Changing a minibinder against a bacterial carboxymuconolactone decarboxylase-like protein

The surface covered by this binder is mostly helical and rich in charged side chains. It takes in helices near the target's N-terminus, a central helix with the loop after it, and the last helix with its short tail. The target is a bacterial carboxymuconolactone decarboxylase-like domain-containing protein, and the binder is a 92-residue helical minibinder. All structures and binding changes here are computed predictions rather than laboratory observations.

Target sequence: MTDPKKPGIEMRRHVMGDAFVDRALGNATEFTQPLQDFINEHAWGSVWNREGLPLKTRSLITLAALTALKCPQELKGHVRGALNNGCTVEEIREALLHCAVYAGVPAAVVAFRAAQEVIDEYQKPQ

Starting binder: MTPSEEYRLLAAIDYQQYTSRGELFGRELPPLAPQRQAFEERVARTPLGRKVRAAAEAAVAVVRAEYDGDDDDELWRRFTELFYERLREALR

Predicted starting complex, target first:
């Protein structure tokens, strides 16, 4: 028996932000609703809720997977999530650079470009 | 809306929903990661962030005046509905 877990939607809001989740729920259609239910239950309510890795580490693993899959739109959201979870820009850079070796330079270039967009907003001075 | 403006809007919304939970439920907020808090506070001080804050404050005021139940999920659903309604008007 594992420790008590957050409801999946609450974990998703914690990592990805309320605005992200509100948009995902608001954009759901009858056709896409089962996918949203699956994501909330099996990713956020299950795997993300496990104690075996810190949320920071799960975010970095997720960035690597999305880099390899060449999913830059999903990557941008998870760069925000990684920063929200306390990943530094340096940690994100190192994770993406690591992917250049194992997922290929073209995939890494796409990922770096997408991540830069999010990081620029995070780093802007007042 | 540019991607830069969109990211700032999302951060502003996140921060105001975070602070509104504290306002509406009268409890200590769990701490945000320091870099997240610094970023969201910075965005909150921009003209866009101030518009989002005004929308959130107006929604809090309405919910406090209207709501007399003890169902937190219903209260939050009502706040969210009013907040986005006000925000849409402010961003027109």
């Amino acid at each position: 028996m594992t420790d008590p877990k957050k409801p999946g939607i609450e974990m998703r809001r914690h990592v990805m932000g309320d605005a992200f989740v509100d948009r995902a729920l608001g954009n759901a259609t009858e056709f896409t609703q089962p996918l949203q239910d699956f994501i909330n239950e099996h990713a956020w309510g299950s795997v993300w809720n496990r104690e075996g890795l810190p949320l920071k580490t799960r975010s970095l693993i997720t960035l690597a997977a999305l880099t390899a899959l060449k999913c830059p739109q999903e990557l941008k959201g998870h760069v925000r999530g990684a920063l929200n979870n306390g990943c530094t820009v340096e940690e994100i850079r190192e994770a993406l650079l690591h992917c250049a070796v194992y997922a290929g330079v073209p995939a890494a270039v796409v990922a770096f470009r997408a991540a830069q967009e999010v990081i620029d907003e995070y780093q802007k001075p007042q | 809306m540019t991607p830069s403006e969109e990211y700032r809007l999302l951060a502003a919304i996140d921060y105001q929903q975070y602070t509104s939970r504290g306002e509406l439920f009268g409890r200590e907020l769990p701490p945000l990661a320091p870099q997240r808090q610094a970023f969201e506070e910075r965005v909150a001080r921009t003209p866009l962030g101030r518009k989002v804050r005004a929308a959130a404050e107006a929604a809090v005021a309405v919910v406090r005046a209207e709501y007399d139940g003890d169902d937190d999920d219903e209260l939050w659903r009502r706040f969210t509905e009013l907040f986005y309604e006000r925000l849409r008007e402010a961003l027109r």

Every change is to the binder. Each mutant is built on and compared with the current lead, the best design so far.

What happens when aspartate 14, in the first helix, is changed to tyrosine? Result: computed binding goes down sharply. The aspartate lies against the target's Gly17, hydrogen-bonds to the backbone of Asp18 and Ala19, and forms a salt bridge with Arg80. With tyrosine, no reliable bound arrangement emerges. A small carboxylate suits exposed backbone NH groups, and a bulky neutral ring probably cannot take its place.

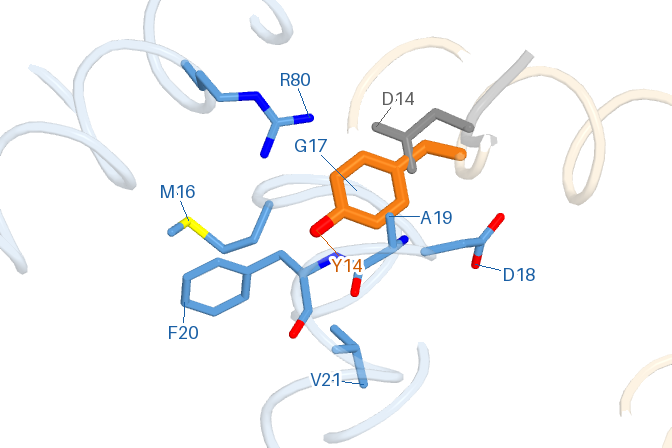
Aspartate 14 to tyrosine, overlaid on the starting pose near target residues Gly17, Asp18, Ala19 and Arg80, with the old side chain gray, the new one orange and the target blue. These views use one predicted model apiece and draw its polar contacts as dashes; some don't hold up in repeat predictions, and the text doesn't count them.

How does tryptophan 76 to phenylalanine, in the fourth helix, fare? Result: predicted binding is improved. Tryptophan has no consistent contact with the target, while phenylalanine rests against the target's Arg13. The smaller ring may fit more easily beside the arginine. This mutant becomes the current lead.

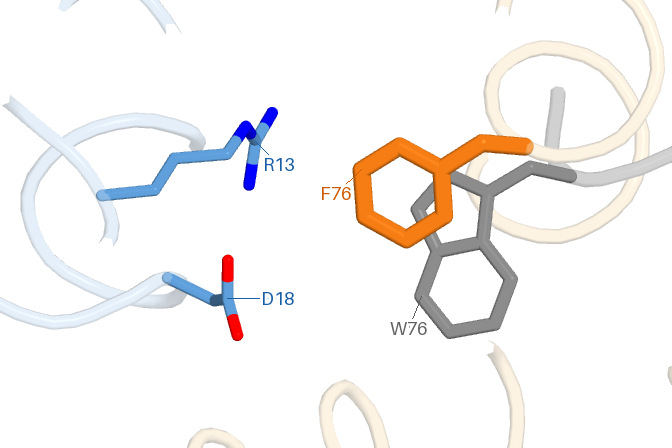
Tryptophan 76 to phenylalanine, with the target's Arg13 and Asp18.

What about leucine 10 to aspartate and glutamine 17 to glycine in the first helix, plus alanine 33 to proline in a loop? Result: the modelled interaction gets much stronger. Position 10 keeps its contact with the target's Ala19 and trades a backbone hydrogen bond to Arg80 for a salt bridge with Arg23. Glycine gives up glutamine's hydrogen bond to the target's Asp22, proline only grazes Asn84, and the binder's Phe76 slips off Arg13. The new charge pair is a plausible explanation, but no change is tested alone here. All three are carried forward.

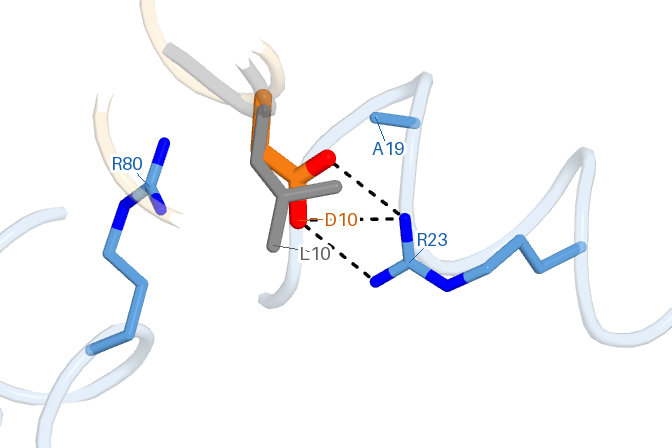
Leucine 10 to aspartate, with the target's Ala19, Arg23 and Arg80.

What does tyrosine 7 to phenylalanine do in the first helix? Result: the modelled interface improves. Removing the hydroxyl costs a hydrogen bond to the target's Glu117, but the ring stays against Val118 and Glu121 and now also packs against Arg80 and Tyr122. A wholly nonpolar ring seems to settle better among these side chains. The current lead now includes Phe7.

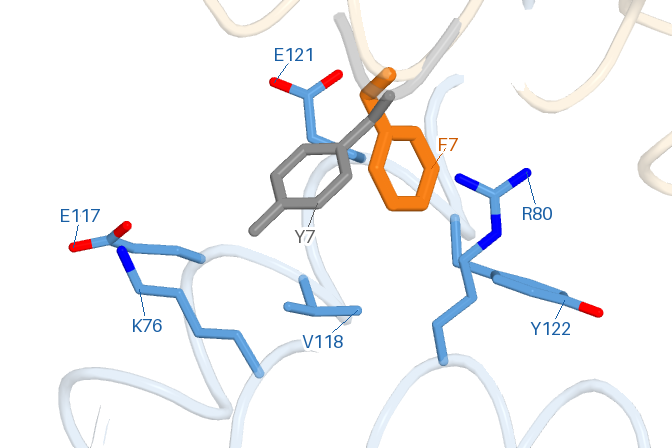
Tyrosine 7 to phenylalanine, among the target's Arg80, Glu117, Val118, Glu121 and Tyr122.

How does the binder respond to phenylalanine 7 to leucine, aspartate 10 to asparagine and, in the second helix, arginine 36 to glutamine? Result: this mutant scores far below the current lead. It has no dependable docked position. The changes remove the ring beside the target's Val118, the charge facing Arg23, and the arginine that hydrogen-bonds to the backbone of His14. Their separate costs are unknown.

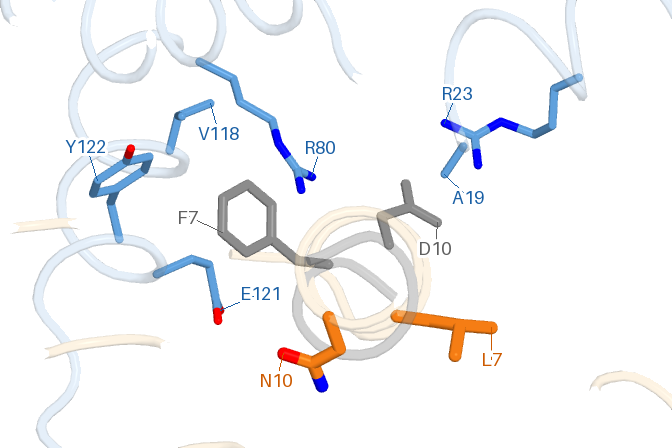
Phenylalanine 7 to leucine and aspartate 10 to asparagine, overlaid on the lead's pose near the target's Ala19, Arg23, Arg80, Val118 and Tyr122.

What follows from changing phenylalanine 76 to leucine? Result: predicted binding is greatly reduced. In the current lead the ring only brushes the target's Arg13 and Asp18, and leucine makes no lasting contact. So small a loss hardly explains the drop. Since phenylalanine also outranks tryptophan, this position may need a particular size and shape.

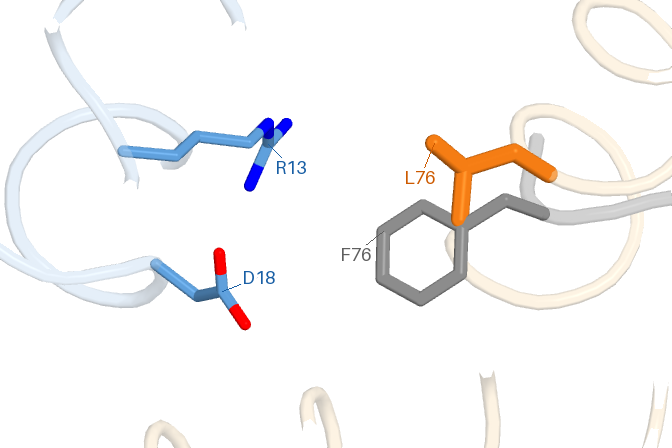
Phenylalanine 76 to leucine, with the target's Arg13 and Asp18.

What if the mutant combines tyrosine 18 to histidine in the first helix with tyrosine 84 to histidine in the fourth? Result: predicted binding is essentially unchanged. The binder's His18 skims the target's Asp18 as tyrosine does, and His84 keeps both the packing and the hydrogen bond with the target's Asp22. One polar ring can apparently stand in for another. The current lead stays.

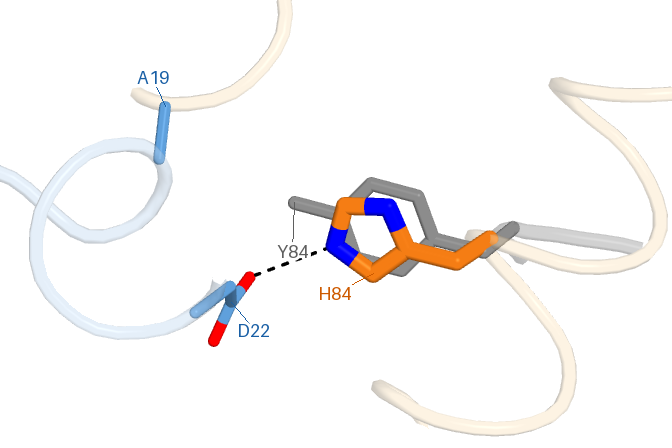
Tyrosine 84 to histidine, with the target's Ala19 and Asp22.

How do alanine 11 to aspartate, in the first helix, and tyrosine 84 to leucine work together? Result: the modelled interface deteriorates badly. The mutant cannot be placed on the target with confidence. Leucine has no way to hydrogen-bond to the target's Asp22, and aspartate adds bulk and charge where alanine just reaches Arg80. Either change, or both, could be responsible.

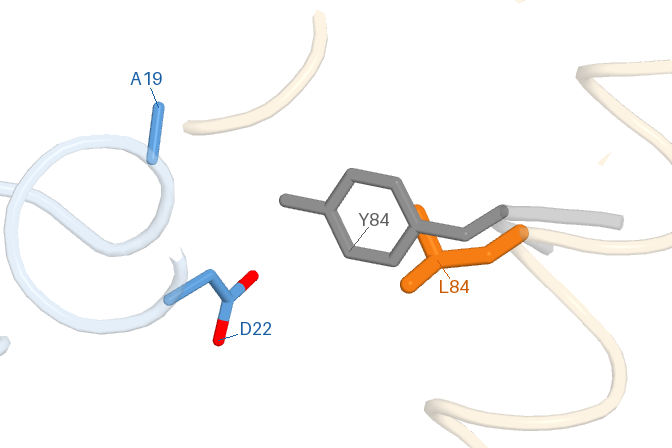
Tyrosine 84 to leucine, overlaid on the lead's pose by the target's Ala19 and Asp22.

What is the effect of phenylalanine 39 to leucine, in the second helix? Result: the mutant scores about level with the current lead. Leucine leans on the target's Tyr122 just as phenylalanine does, so this contact does not seem to require a ring. The change is not kept.

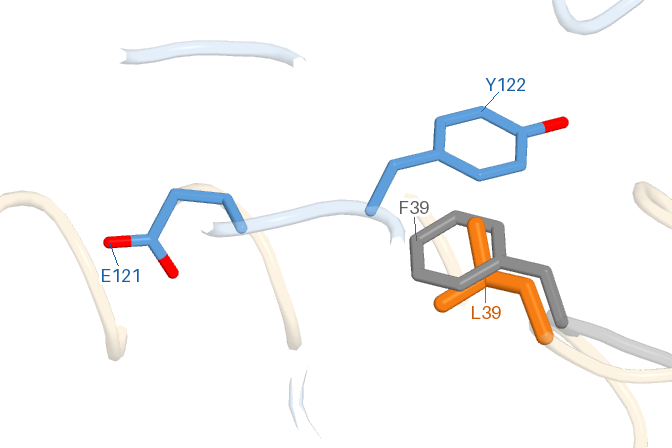
Phenylalanine 39 to leucine, with the target's Glu121 and Tyr122.

And phenylalanine 39 to alanine? Result: computed binding holds roughly steady. Even a methyl group stays in contact with the target's Tyr122, suggesting that bulk contributes little here. The current lead retains phenylalanine.

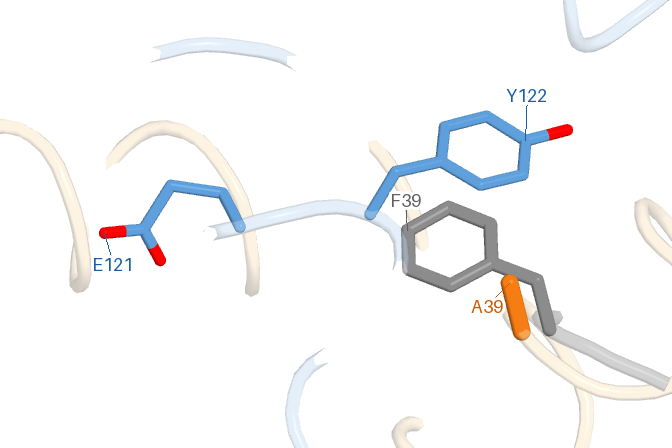
Phenylalanine 39 to alanine, with the target's Glu121 and Tyr122.

Where does tyrosine 18 to asparagine leave the binder? Result: the modelled interaction gets much weaker. Both side chains make only glancing contact with the target's Asp18, so the contacts offer no clear explanation. Histidine is tolerated here in the earlier double mutant, so a ring may help support the binder's own structure.

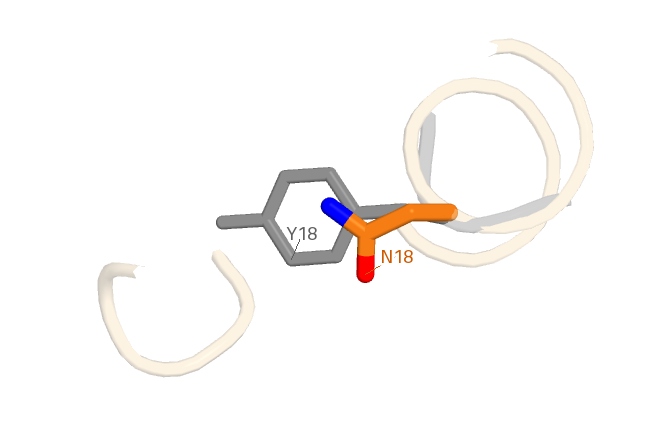
Tyrosine 18 to asparagine, with no target residue close enough to be drawn.

What comes of arginine 36 to glutamate? Result: computed binding goes down steeply. Arginine hydrogen-bonds to the backbone of the target's His14 and lies against Asn84, whereas the glutamate mutant finds no convincing pose. Arginine can donate to a backbone carbonyl, something the shorter, negatively charged glutamate cannot do, which probably accounts for the loss.

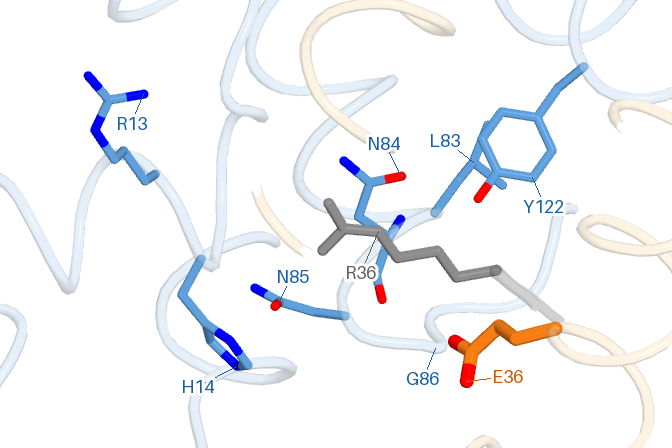
Arginine 36 to glutamate, overlaid on the lead's pose near the target's His14, Leu83 and Asn84.

How does aspartate 73 to glutamate, in the fourth helix, compare? Result: predicted binding is about the same. Aspartate forms a salt bridge with the target's Lys6 but also sits near the like-charged Glu10. Glutamate holds neither contact. The attraction and repulsion may roughly cancel, or both may be weak. The current lead is unchanged.

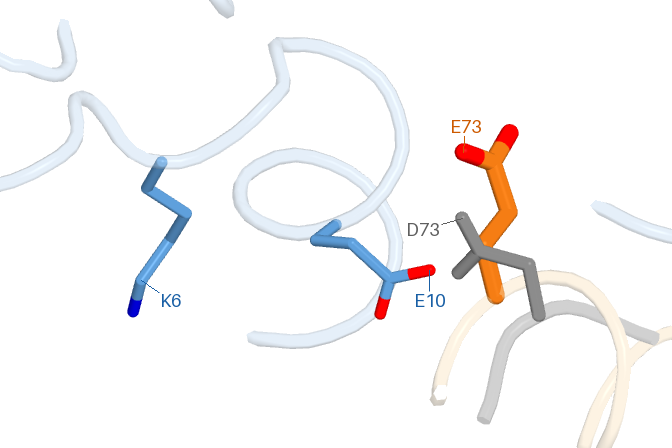
Aspartate 73 to glutamate, with the target's Lys6 and Glu10.

What happens with aspartate 10 to leucine alongside phenylalanine 39 to arginine? Result: this pair scores well below the current lead, a large drop. Leucine still touches the target's Ala19 but loses the salt bridge to Arg23. The new arginine hydrogen-bonds to the backbone of the target's Tyr122, yet brings positive charge close to Arg80. The binder's Arg36 and Arg42 also lose backbone hydrogen bonds. Both changes look electrostatically unfavorable, and the blame cannot be divided.

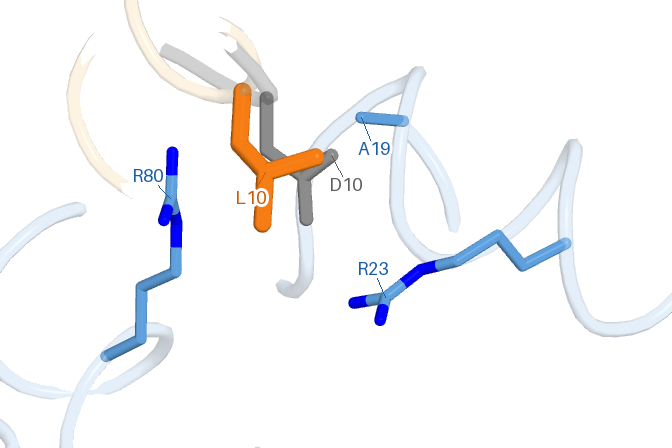
Aspartate 10 to leucine, with the target's Ala19, Arg23 and Arg80.

What does arginine 42 to isoleucine do in the second helix? Result: predicted binding is reduced. Arginine hydrogen-bonds to the backbone of the target's Tyr122, Lys124 and Pro125, while isoleucine merely rests against Gln126. The target's tail appears to suit a long hydrogen-bond donor better than a hydrocarbon.

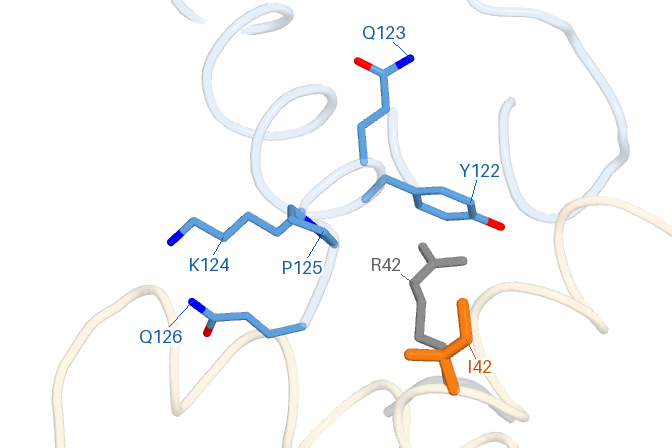
Arginine 42 to isoleucine, beside the target's tail from Tyr122 to Gln126.

What about glycine 17 to histidine, aspartate 73 to glutamine and, in the second helix, glutamine 35 to phenylalanine? Result: the modelled interface deteriorates severely. No trustworthy complex is predicted. Phenylalanine cannot make glutamine's hydrogen bonds to the backbone of the target's Leu83 and Cys87, histidine adds bulk near Asp18, and position 73 loses the charge that pairs with Lys6. This mutant cannot tell us which matters most.

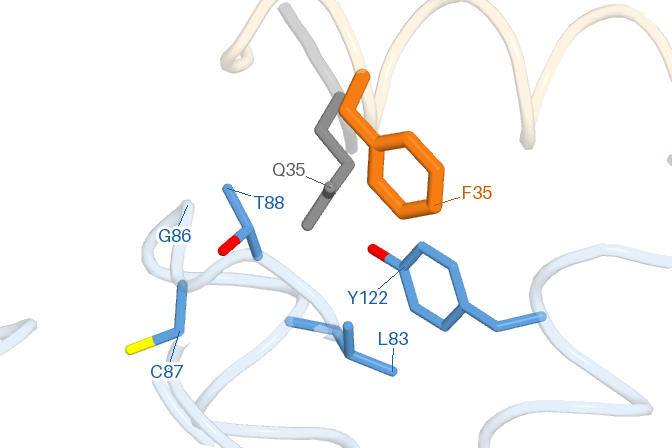
Glutamine 35 to phenylalanine, overlaid on the lead's pose near the target's Leu83, Gly86 and Cys87.

How does proline 33 to glutamine fare in the loop? Result: computed binding shows no real change. Proline grazes the target's Asn84, while glutamine lies against Asn85 and Gly86. Added contact does not always bring a predicted gain, and proline stays in the current lead.

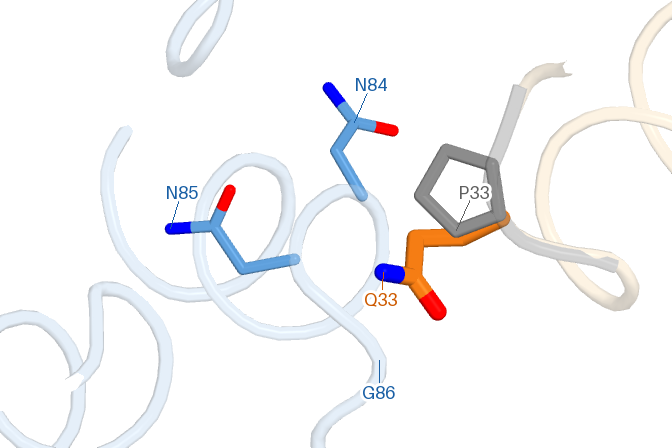
Proline 33 to glutamine, with the target's Asn84, Asn85 and Gly86.

What if that loop carries both proline 30 to methionine and proline 33 to alanine? Result: the modelled interaction gets stronger. Pro30 has no persistent target contact, but the long, flexible methionine reaches the target's His14. Alanine only skims Asn84, Asn85 and Gly86, and the binder's Phe76 again packs against Arg13. The methionine contact is a likely contributor, though removing the prolines could also let the loop adjust. Both changes join the current lead.

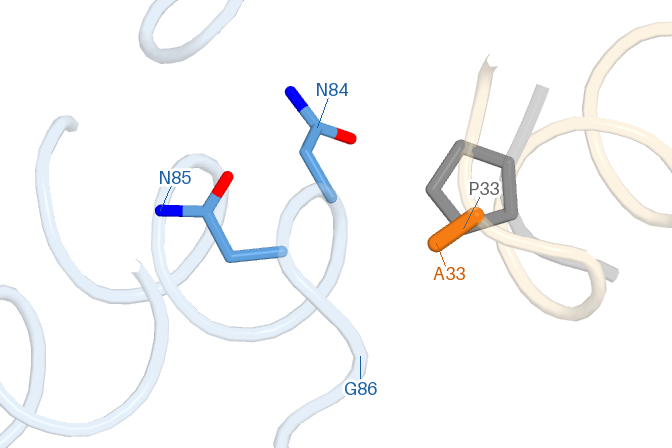
Proline 33 to alanine, with the target's Asn84, Asn85 and Gly86.

What is the effect of glutamine 35 to leucine alone? Result: computed binding goes down a long way. The mutant has no well-defined position on the target. Leucine is similar in size to glutamine but lacks the amide that hydrogen-bonds to the backbone of the target's Leu83 and Cys87. Phenylalanine in the earlier triple mutant lacks it too, which suggests these bonds matter.

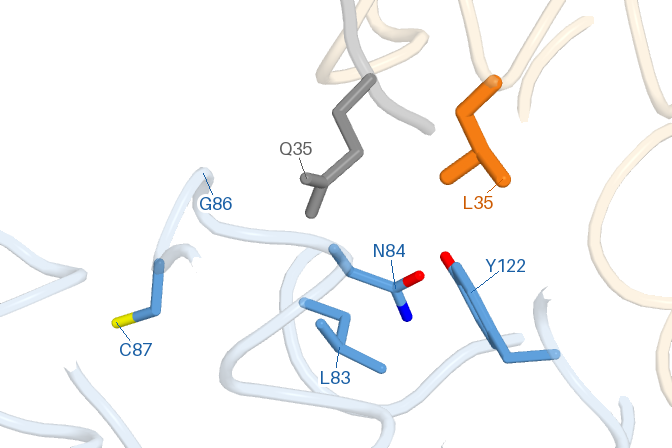
Glutamine 35 to leucine, overlaid on the lead's pose near the target's Leu83, Asn84 and Cys87.

The best design overall is the lead carrying Phe7, Asp10, Gly17, Met30 and Phe76, with position 33 back at its original alanine. Its predicted binding is far better than the starting binder's, and its interface is modelled with confidence.

Final binder: MTPSEEFRLDAAIDYQGYTSRGELFGRELMPLAPQRQAFEERVARTPLGRKVRAAAEAAVAVVRAEYDGDDDDELFRRFTELFYERLREALR

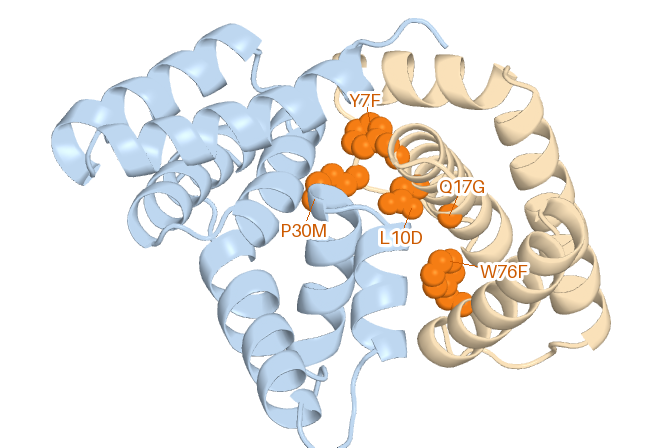
The final complex, with the target pale blue, the binder pale orange and side chains that differ from the start as orange spheres.

Above all, the predictions favor polar side chains that meet the target's backbone. These are the binder's Asp14 at the target's Asp18 and Ala19, Gln35 at Leu83 and Cys87, Arg36 at His14, and Arg42 along the tail. They also favor phenylalanine at binder position 7, against the target's Val118 and Tyr122, and at 76, beside Arg13.

With less certainty, because the evidence comes from combined changes, they favor aspartate at binder position 10, which pairs with the target's Arg23 and Arg80 in the final design, methionine at 30 against His14, and a hydrogen-bonding ring at 84 facing Asp22. Binder position 33 tolerates several residues, 39 accepts large or small nonpolar ones, and 73 takes either acid.

The predictions argue against nonpolar or bulky replacements for the backbone-bonding residues, a charge reversal at binder position 36, and possibly extra positive charge near the target's Arg80. They also warn against leucine at 76 and asparagine at 18, where light contact with the target does not mean a ring is dispensable.